Side-chain replacements in a minibinder against an ArsR family regulator

The binder covered a largely helical surface of its target, an ArsR family transcriptional regulator from Actinomycetota, where nonpolar side chains lay among arginines. All structures and changes in binding were predicted by computation, and none was confirmed by measurement.

Target sequence: MSDLDPLIHPPARLRLMTMLSAVSEAEFATLRDRLDVSDSVLSKHIATLVGAGYVKSRKGVRVGRRTTWVALTPPGSRALARHVAALRELIADVDAPRQTTPADG

Starting binder, 80 residues: MSKKEKLSKEQYELFLELLLVLSELAKEAGFKKELKGIKKAYEKAKKGKMTKAEAKKHMKKYAKQLDKLIEKVDKKKEEQ

Structure prediction before any mutation:
């Protein structure tokens, strides 16, 4: 899948970035519960996306507990949009006669 | 070209990815009926019961819904 972003392609990270695209920021616990993954798995995904510049996080304290807030960056938003567009193009090709479908370019 | 042709493994995985995106956007947009239909399509596809013809029908439907969902979510973010 030459046009798919390998950082976004894994299902958990795709879901994570899509959830973040719909809000200004989200709490770690909310993301974890919706993804149905462990703290460590989610932390690893967030760290990967932060390292790529797709996501940012900030730490805070609420009711005496540490809270992490996560948000999509503008570069992350653009990367997700390109990934979704590439998905649509590749899936549209499933019905193409041969090779007359547009490629991402 | 054959309408009975089954999806390849790679095509299958791509379709599942699209359904995951649609499901998350539908949740955020509050589109409960669409979300229910998307989840049903996801479960059927995950079980390997979806034909190429059926997937094509869903892709055309969801391509239109994807644009609407993105637009709705973007407007919601701008209002905040």
């Amino acid at each position: 899948m030459s046009d798919l972003d390998p950082l976004i392609h894994p299902p958990a990270r795709l879901r994570l970035m899509t959830m973040l695209s719909a809000v200004s920021e989200a709490e770690f616990a909310t993301l974890r519960d919706r993804l149905d993954v462990s703290d460590s798995v989610l932390s690893k995904h967030i760290a990967t996306l932060v390292g790529a510049g797709y996501v940012k996080s900030r730490k805070g304290v609420r009711v005496g507990r540490r809270t992490t807030w996560v948000a999509l960056t503008p570069p992350g938003s653009r990367a997700l949009a390109r990934h979704v567009a590439a998905l649509r193009e590749l899936i549209a090709d499933v019905d193409a006669p041969r090779q007359t479908t547009p490629a991402d370019g | 070209m054959s309408k009975k042709e089954k999806l390849s493994k790679e095509q299958y995985e791509l379709f599942l990815e699209l359904l995951l995106v649609l499901s998350e956007l539908a949740k955020e947009a509050g589109f409960k009926k669409e979300l229910k239909g998307i989840k049903k399509a996801y479960e059927k596809a995950k079980k390997g019961k979806m034909t190429k013809a059926e997937a094509k029908k869903h892709m055309k439907k969801y391509a239109k819904q994807l644009d609407k969902l993105i637009e709705k979510v973007d407007k919601k973010k701008e209002e905040q």

The binder met this surface mainly through its first and third helices. Each variant was made from the running best and compared with it. Replacement positions always refer to the binder.

Variant 1. The variant with L to Y at position 18 showed essentially unchanged predicted binding. In the first helix, the leucine had rested against target I91, and the tyrosine kept that contact while also reaching target R88. The site apparently had room for a ring but did not reward it, so L18 stayed.

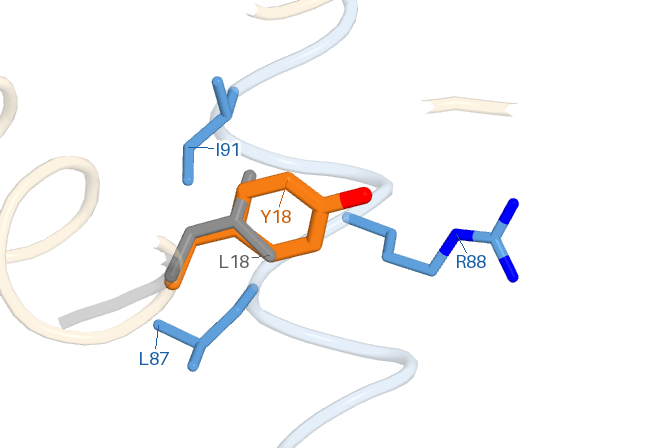
L to Y at position 18 beside target L87, R88 and I91, with the old side chain gray, the new one orange and target residues blue. Throughout, dashed lines are the polar contacts of just the one model drawn; the discussion ignores those that don't recur across predictions.

Variant 2. Under L to M at position 20 and E to K at position 28, predicted affinity went down sharply. Binder L20 had lain against target P11 and R15, while binder E28 had touched target A22 and formed a salt bridge with target R34. The variant could not be placed reliably on the target, so its contacts were unknown. Both replacements were discarded.

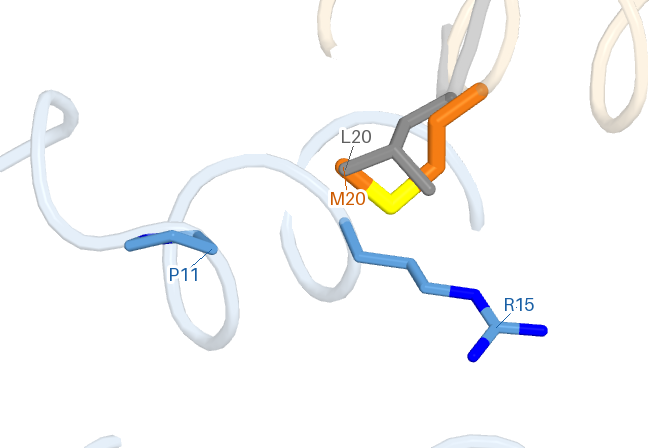
L to M at position 20, with target P11 and R15.

Variant 3. One would have expected the variant with K to A at position 27 to bind about as tightly as the running best. The lysine had sat near the like charge of target R15, whereas the alanine only grazed target R34. Any repulsion was probably mild, and K27 was retained.

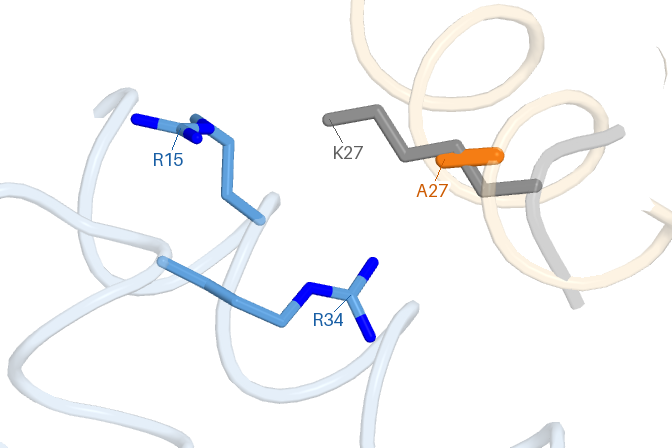
K to A at position 27, with target R15 and R34.

Variant 4. Given E to A at position 24 and K to I at position 56, predicted binding dropped. Binder E24 had nestled against target R15, T18 and M19 and formed salt bridges with target R15 and R34. In the third helix, binder K56 had paired with target D95. No dependable bound arrangement emerged. Losing these charge pairs was a plausible cause, but the replacements could not be judged separately, and neither was kept.

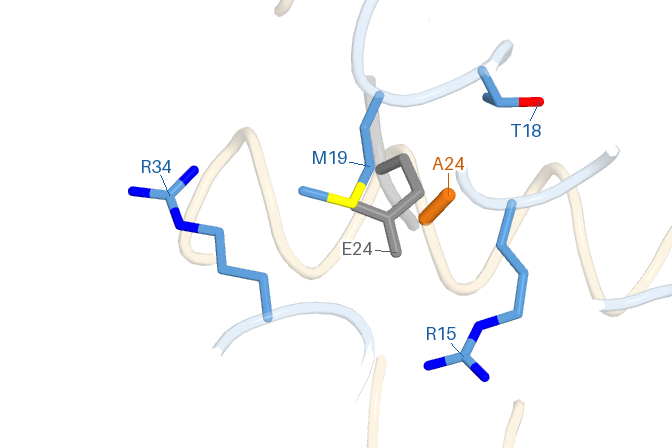
E to A at position 24, with target R15, T18, M19 and R34.

Variant 5. The variant with E to K at position 28 alone showed reduced predicted binding. The lysine still touched target A22, but the salt bridge to target R34 was gone, suggesting that the negative charge mattered. The loss was smaller than in variant 2, so M20 had probably added harm there. E28 stayed.

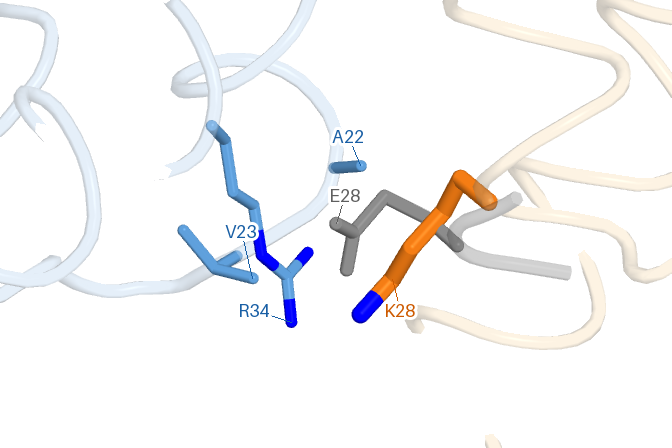
E to K at position 28, with target A22, V23 and R34.

Variant 6. Under L to F at position 7 and E to W at position 28, computed affinity went down. Binder L7, in a loop, had made no lasting contact, and the phenylalanine merely brushed target V94. The tryptophan spread over target M19, A22 and V23, and binder L66 gained contact with target V84. The added packing may not have compensated for the lost bridge to target R34, though F7 could also have contributed. The pair was dropped.

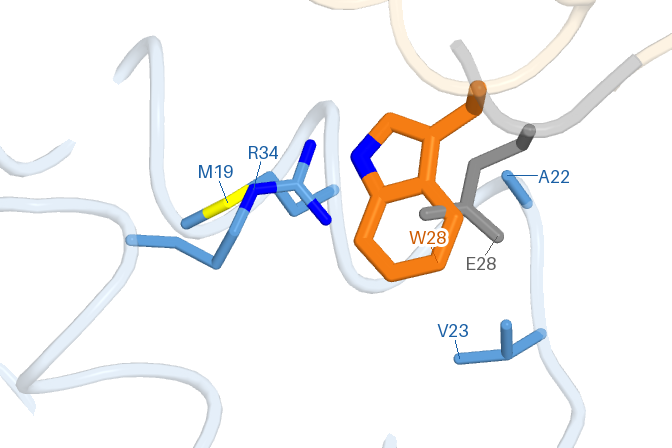
E to W at position 28, with target M19, A22, V23 and R34.

Variant 7. The variant with L to I at position 25 was expected to bind more weakly than the running best. The leucine had sat against target T18, which the isoleucine scarcely reached. Isoleucine branches closer to the backbone, and that shape presumably fitted less well. L25 remained.

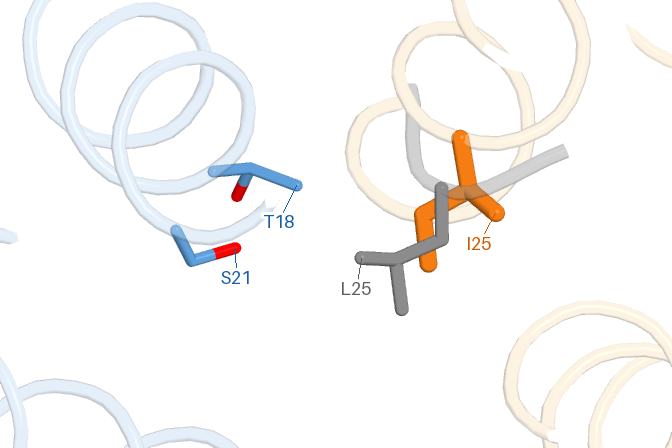
L to I at position 25, with target T18 and S21.

Variant 8. With E to Y at position 10 and K to R at position 52, modelled binding rose. Binder E10 had had no stable partner, but the tyrosine settled against target L90, a suitable nonpolar neighbor for a ring. Position 52 went from a faint contact with target V94 to no persistent one. The new packing was the likelier explanation, although it was not tested alone. This became the running best.

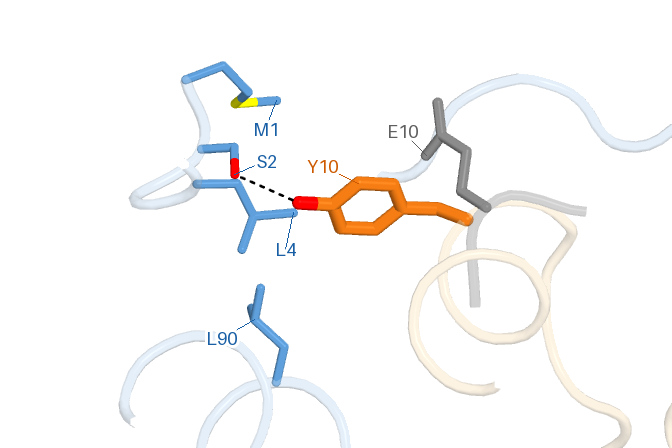
E to Y at position 10, with target M1, S2, L4 and L90.

Variant 9. The variant with H to E at position 58 showed about the same predicted binding. Neither side chain in this third-helix position engaged the target. Elsewhere, binder K77 gained a hydrogen bond to the backbone of target V23 and lost its packing against target S21. The replacement was not adopted.

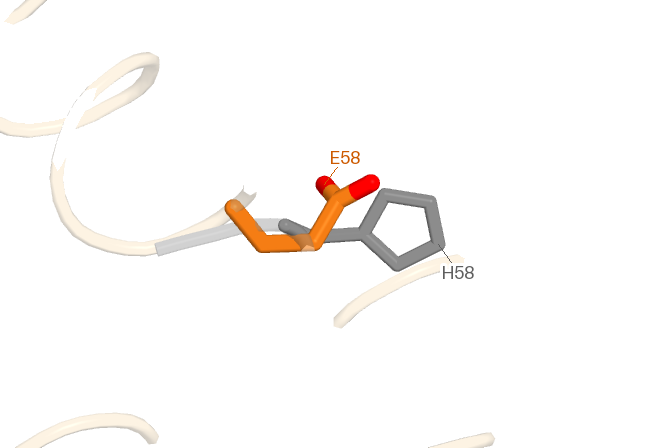
H to E at position 58, with no target residue near enough to draw.

Variant 10. Under L to M at position 14 and K to Y at position 77, predicted affinity went down. Binder L14 had fitted among target L4, L87, L90 and I91. The methionine lost target I91, while binder L18 picked up target L87. The tyrosine gave up the lysine's hydrogen bond to the backbone of target S21 and its packing on target S21 and A22. Either loss could have been responsible, and both replacements were set aside.

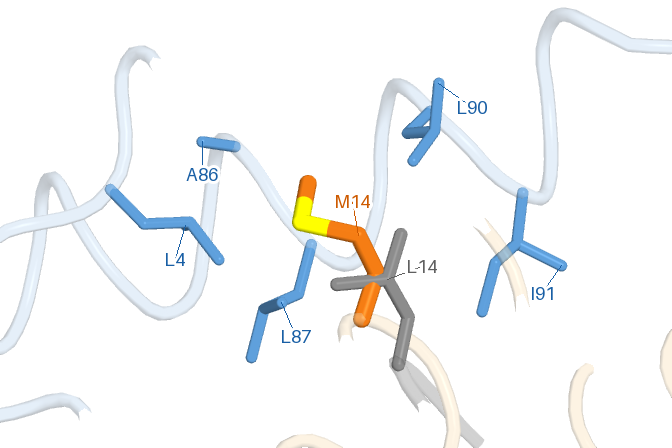
L to M at position 14, with target L4, A86, L87, L90 and I91.

Variant 11. One would have expected the variant with M to S at position 1 and E to S at position 17 to bind more tightly than the running best. Position 1 had no regular target contact before or after. Binder E17 had hydrogen-bonded to target H9 and H83 and touched target H9, L14 and L87, whereas the serine touched only target L87. Lost contacts did not explain the gain, though removing a charge from beside leucines may have helped. Both replacements were carried forward.

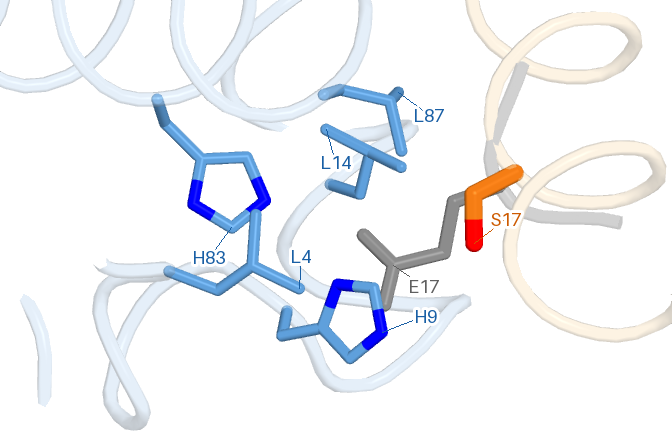
E to S at position 17, with target L4, H9, L14, H83 and L87.

Variant 12. Given A to N at position 63, computed binding rose. In the third helix, the alanine had hardly reached target R88. The asparagine hydrogen-bonded to that arginine through both its side chain and its backbone, and binder K27 no longer sat near the like charge of target R34. An amide oxygen is a good acceptor for arginine, which probably accounted for the gain. This became the running best.

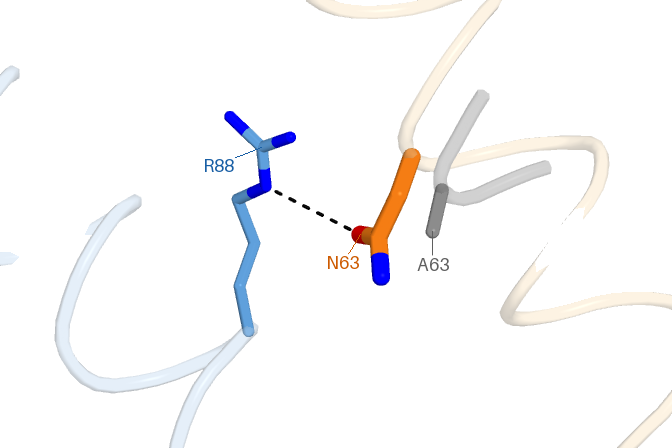
A to N at position 63, with target R88.

Variant 13. The variant with K to I at position 3 and K to Q at position 77 showed greatly reduced predicted binding. Position 3 stayed clear of the target. Binder K77 had hydrogen-bonded to the backbone of target S21 and V23 and lain against target A22 and V23. The shorter, neutral glutamine kept target S21 and A22 but lost V23, and binder K27 again approached target R34. Lysine may have suited these backbone oxygens better, although I3 could not be ruled out. Neither replacement was kept.

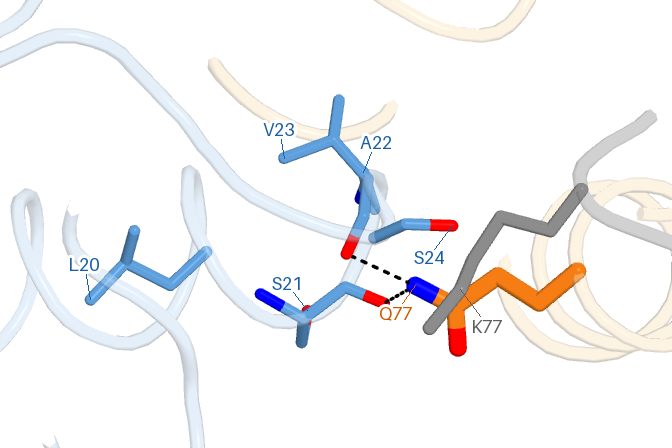
K to Q at position 77, with target L20, S21, A22, V23 and S24.

Variant 14. Under R to K at position 52, predicted affinity held roughly steady. The arginine had by now formed a hydrogen bond to the backbone of target V94, which the lysine only skimmed. That bond seemed to be worth little, which also pointed toward Y10 as the source of the gain in variant 8. R52 stayed.

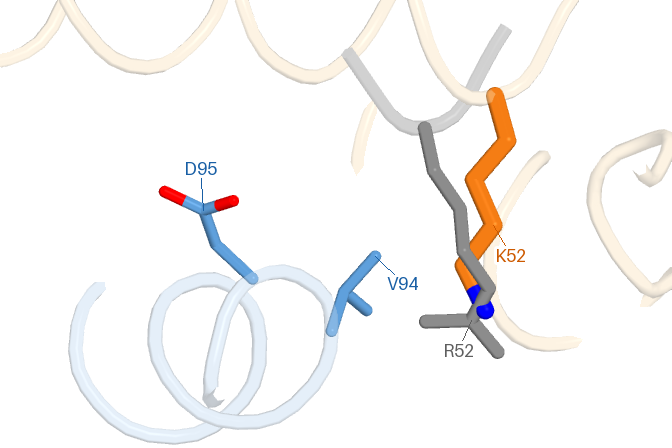
R to K at position 52, with target V94 and D95.

Variant 15. The variant with G to D at position 30 was expected to bind more tightly than the running best. This loop position touched the target in neither form. Farther away, binder Q11 gained hydrogen bonds to the backbone of target L90 and I91 and packed against target I91, while binder R52 and K56 let go of target V94 and D95, respectively. The effect was presumably indirect, perhaps a shift in how the binder sat. D30 joined the running best.

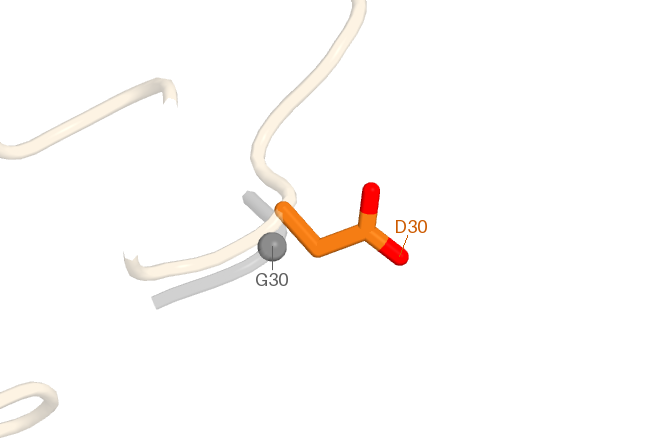
G to D at position 30, with no target residue near enough to draw.

Variant 16. With E to D at position 13 and E to F at position 28, modelled binding dropped steeply. Unlike binder E13, the aspartate touched and hydrogen-bonded to target H9. The phenylalanine kept target A22 but could not form the bridge to target R34. Binder Q11 traded target L90 and I91 for V94, and binder K56 returned to target D95. The lost bridge fitted the earlier results at position 28, though D13 may have shared responsibility. The pair was rejected.

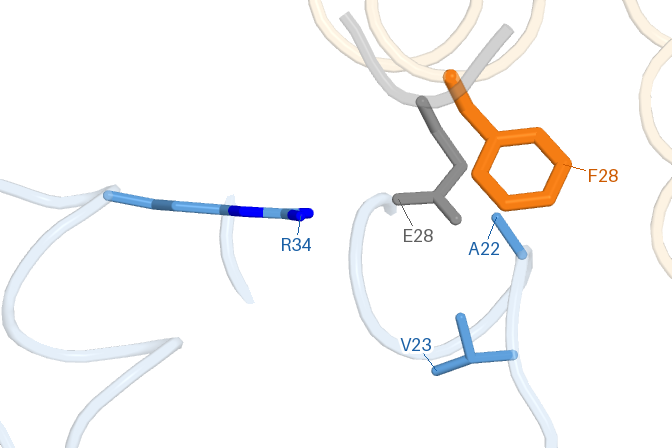
E to F at position 28, with target A22, V23 and R34.

Variant 17. The variant with S to G at position 23 and R to K at position 52 showed reduced predicted binding. Position 23 made no consistent target contact either way. Binder R52 had been free, whereas the lysine packed against target V94 and hydrogen-bonded to its backbone. Binder K56 touched target D95, and binder Q11 lost target L90 and I91. Since K52 had been neutral earlier, glycine loosening the first helix was a plausible but unproven cause. Neither replacement was kept.

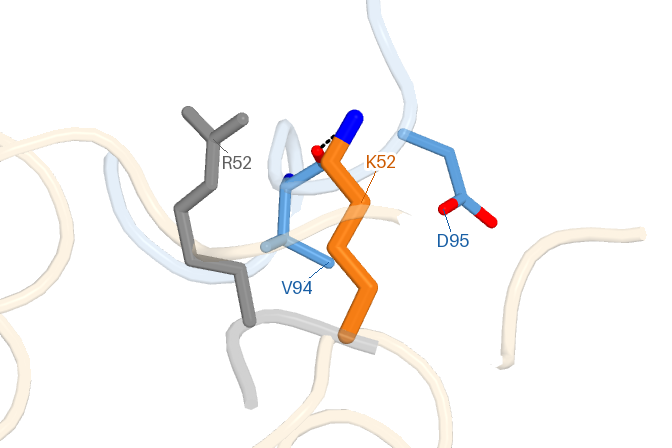
R to K at position 52, with target V94 and D95.

The best design overall was variant 15, predicted to bind far better than the start and with a confidently modelled interface. It carried S1, Y10, S17, D30, R52 and N63.

Final binder: SSKKEKLSKYQYELFLSLLLVLSELAKEADFKKELKGIKKAYEKAKKGKMTRAEAKKHMKKYNKQLDKLIEKVDKKKEEQ

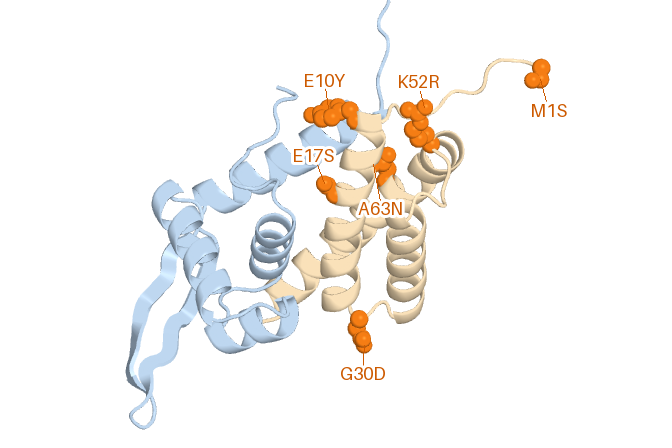
The final complex, with the target pale blue, the binder pale orange and side chains that differ from the start as orange spheres.

The predictions favored nonpolar side chains along the binder's first helix: L14 and L18 against the target patch of L87, L90 and I91, V21 against target L14 and V84, L20 against target P11 and R15, and L25 against target T18. Small, neutral S17 and aromatic Y10 each arrived in a favorable pair, although Y10 had no lasting contact in the final model.

Around that core, the predictions favored acidic or hydrogen-bond-accepting partners for the target's arginines: binder E24 for R15 and R34, E28 for R34, and N63 and D67 for R88. Binder K77 and Q11 supplied hydrogen bonds to the target backbone, and D30 appeared to help from a distance. The models argued against a positive charge at binder position 28 and isoleucine at 25. Less certainly, because they came in pairs, they also disfavored aromatic rings at 28, methionine at 14 or 20, glycine at 23, and giving up E24 or K77.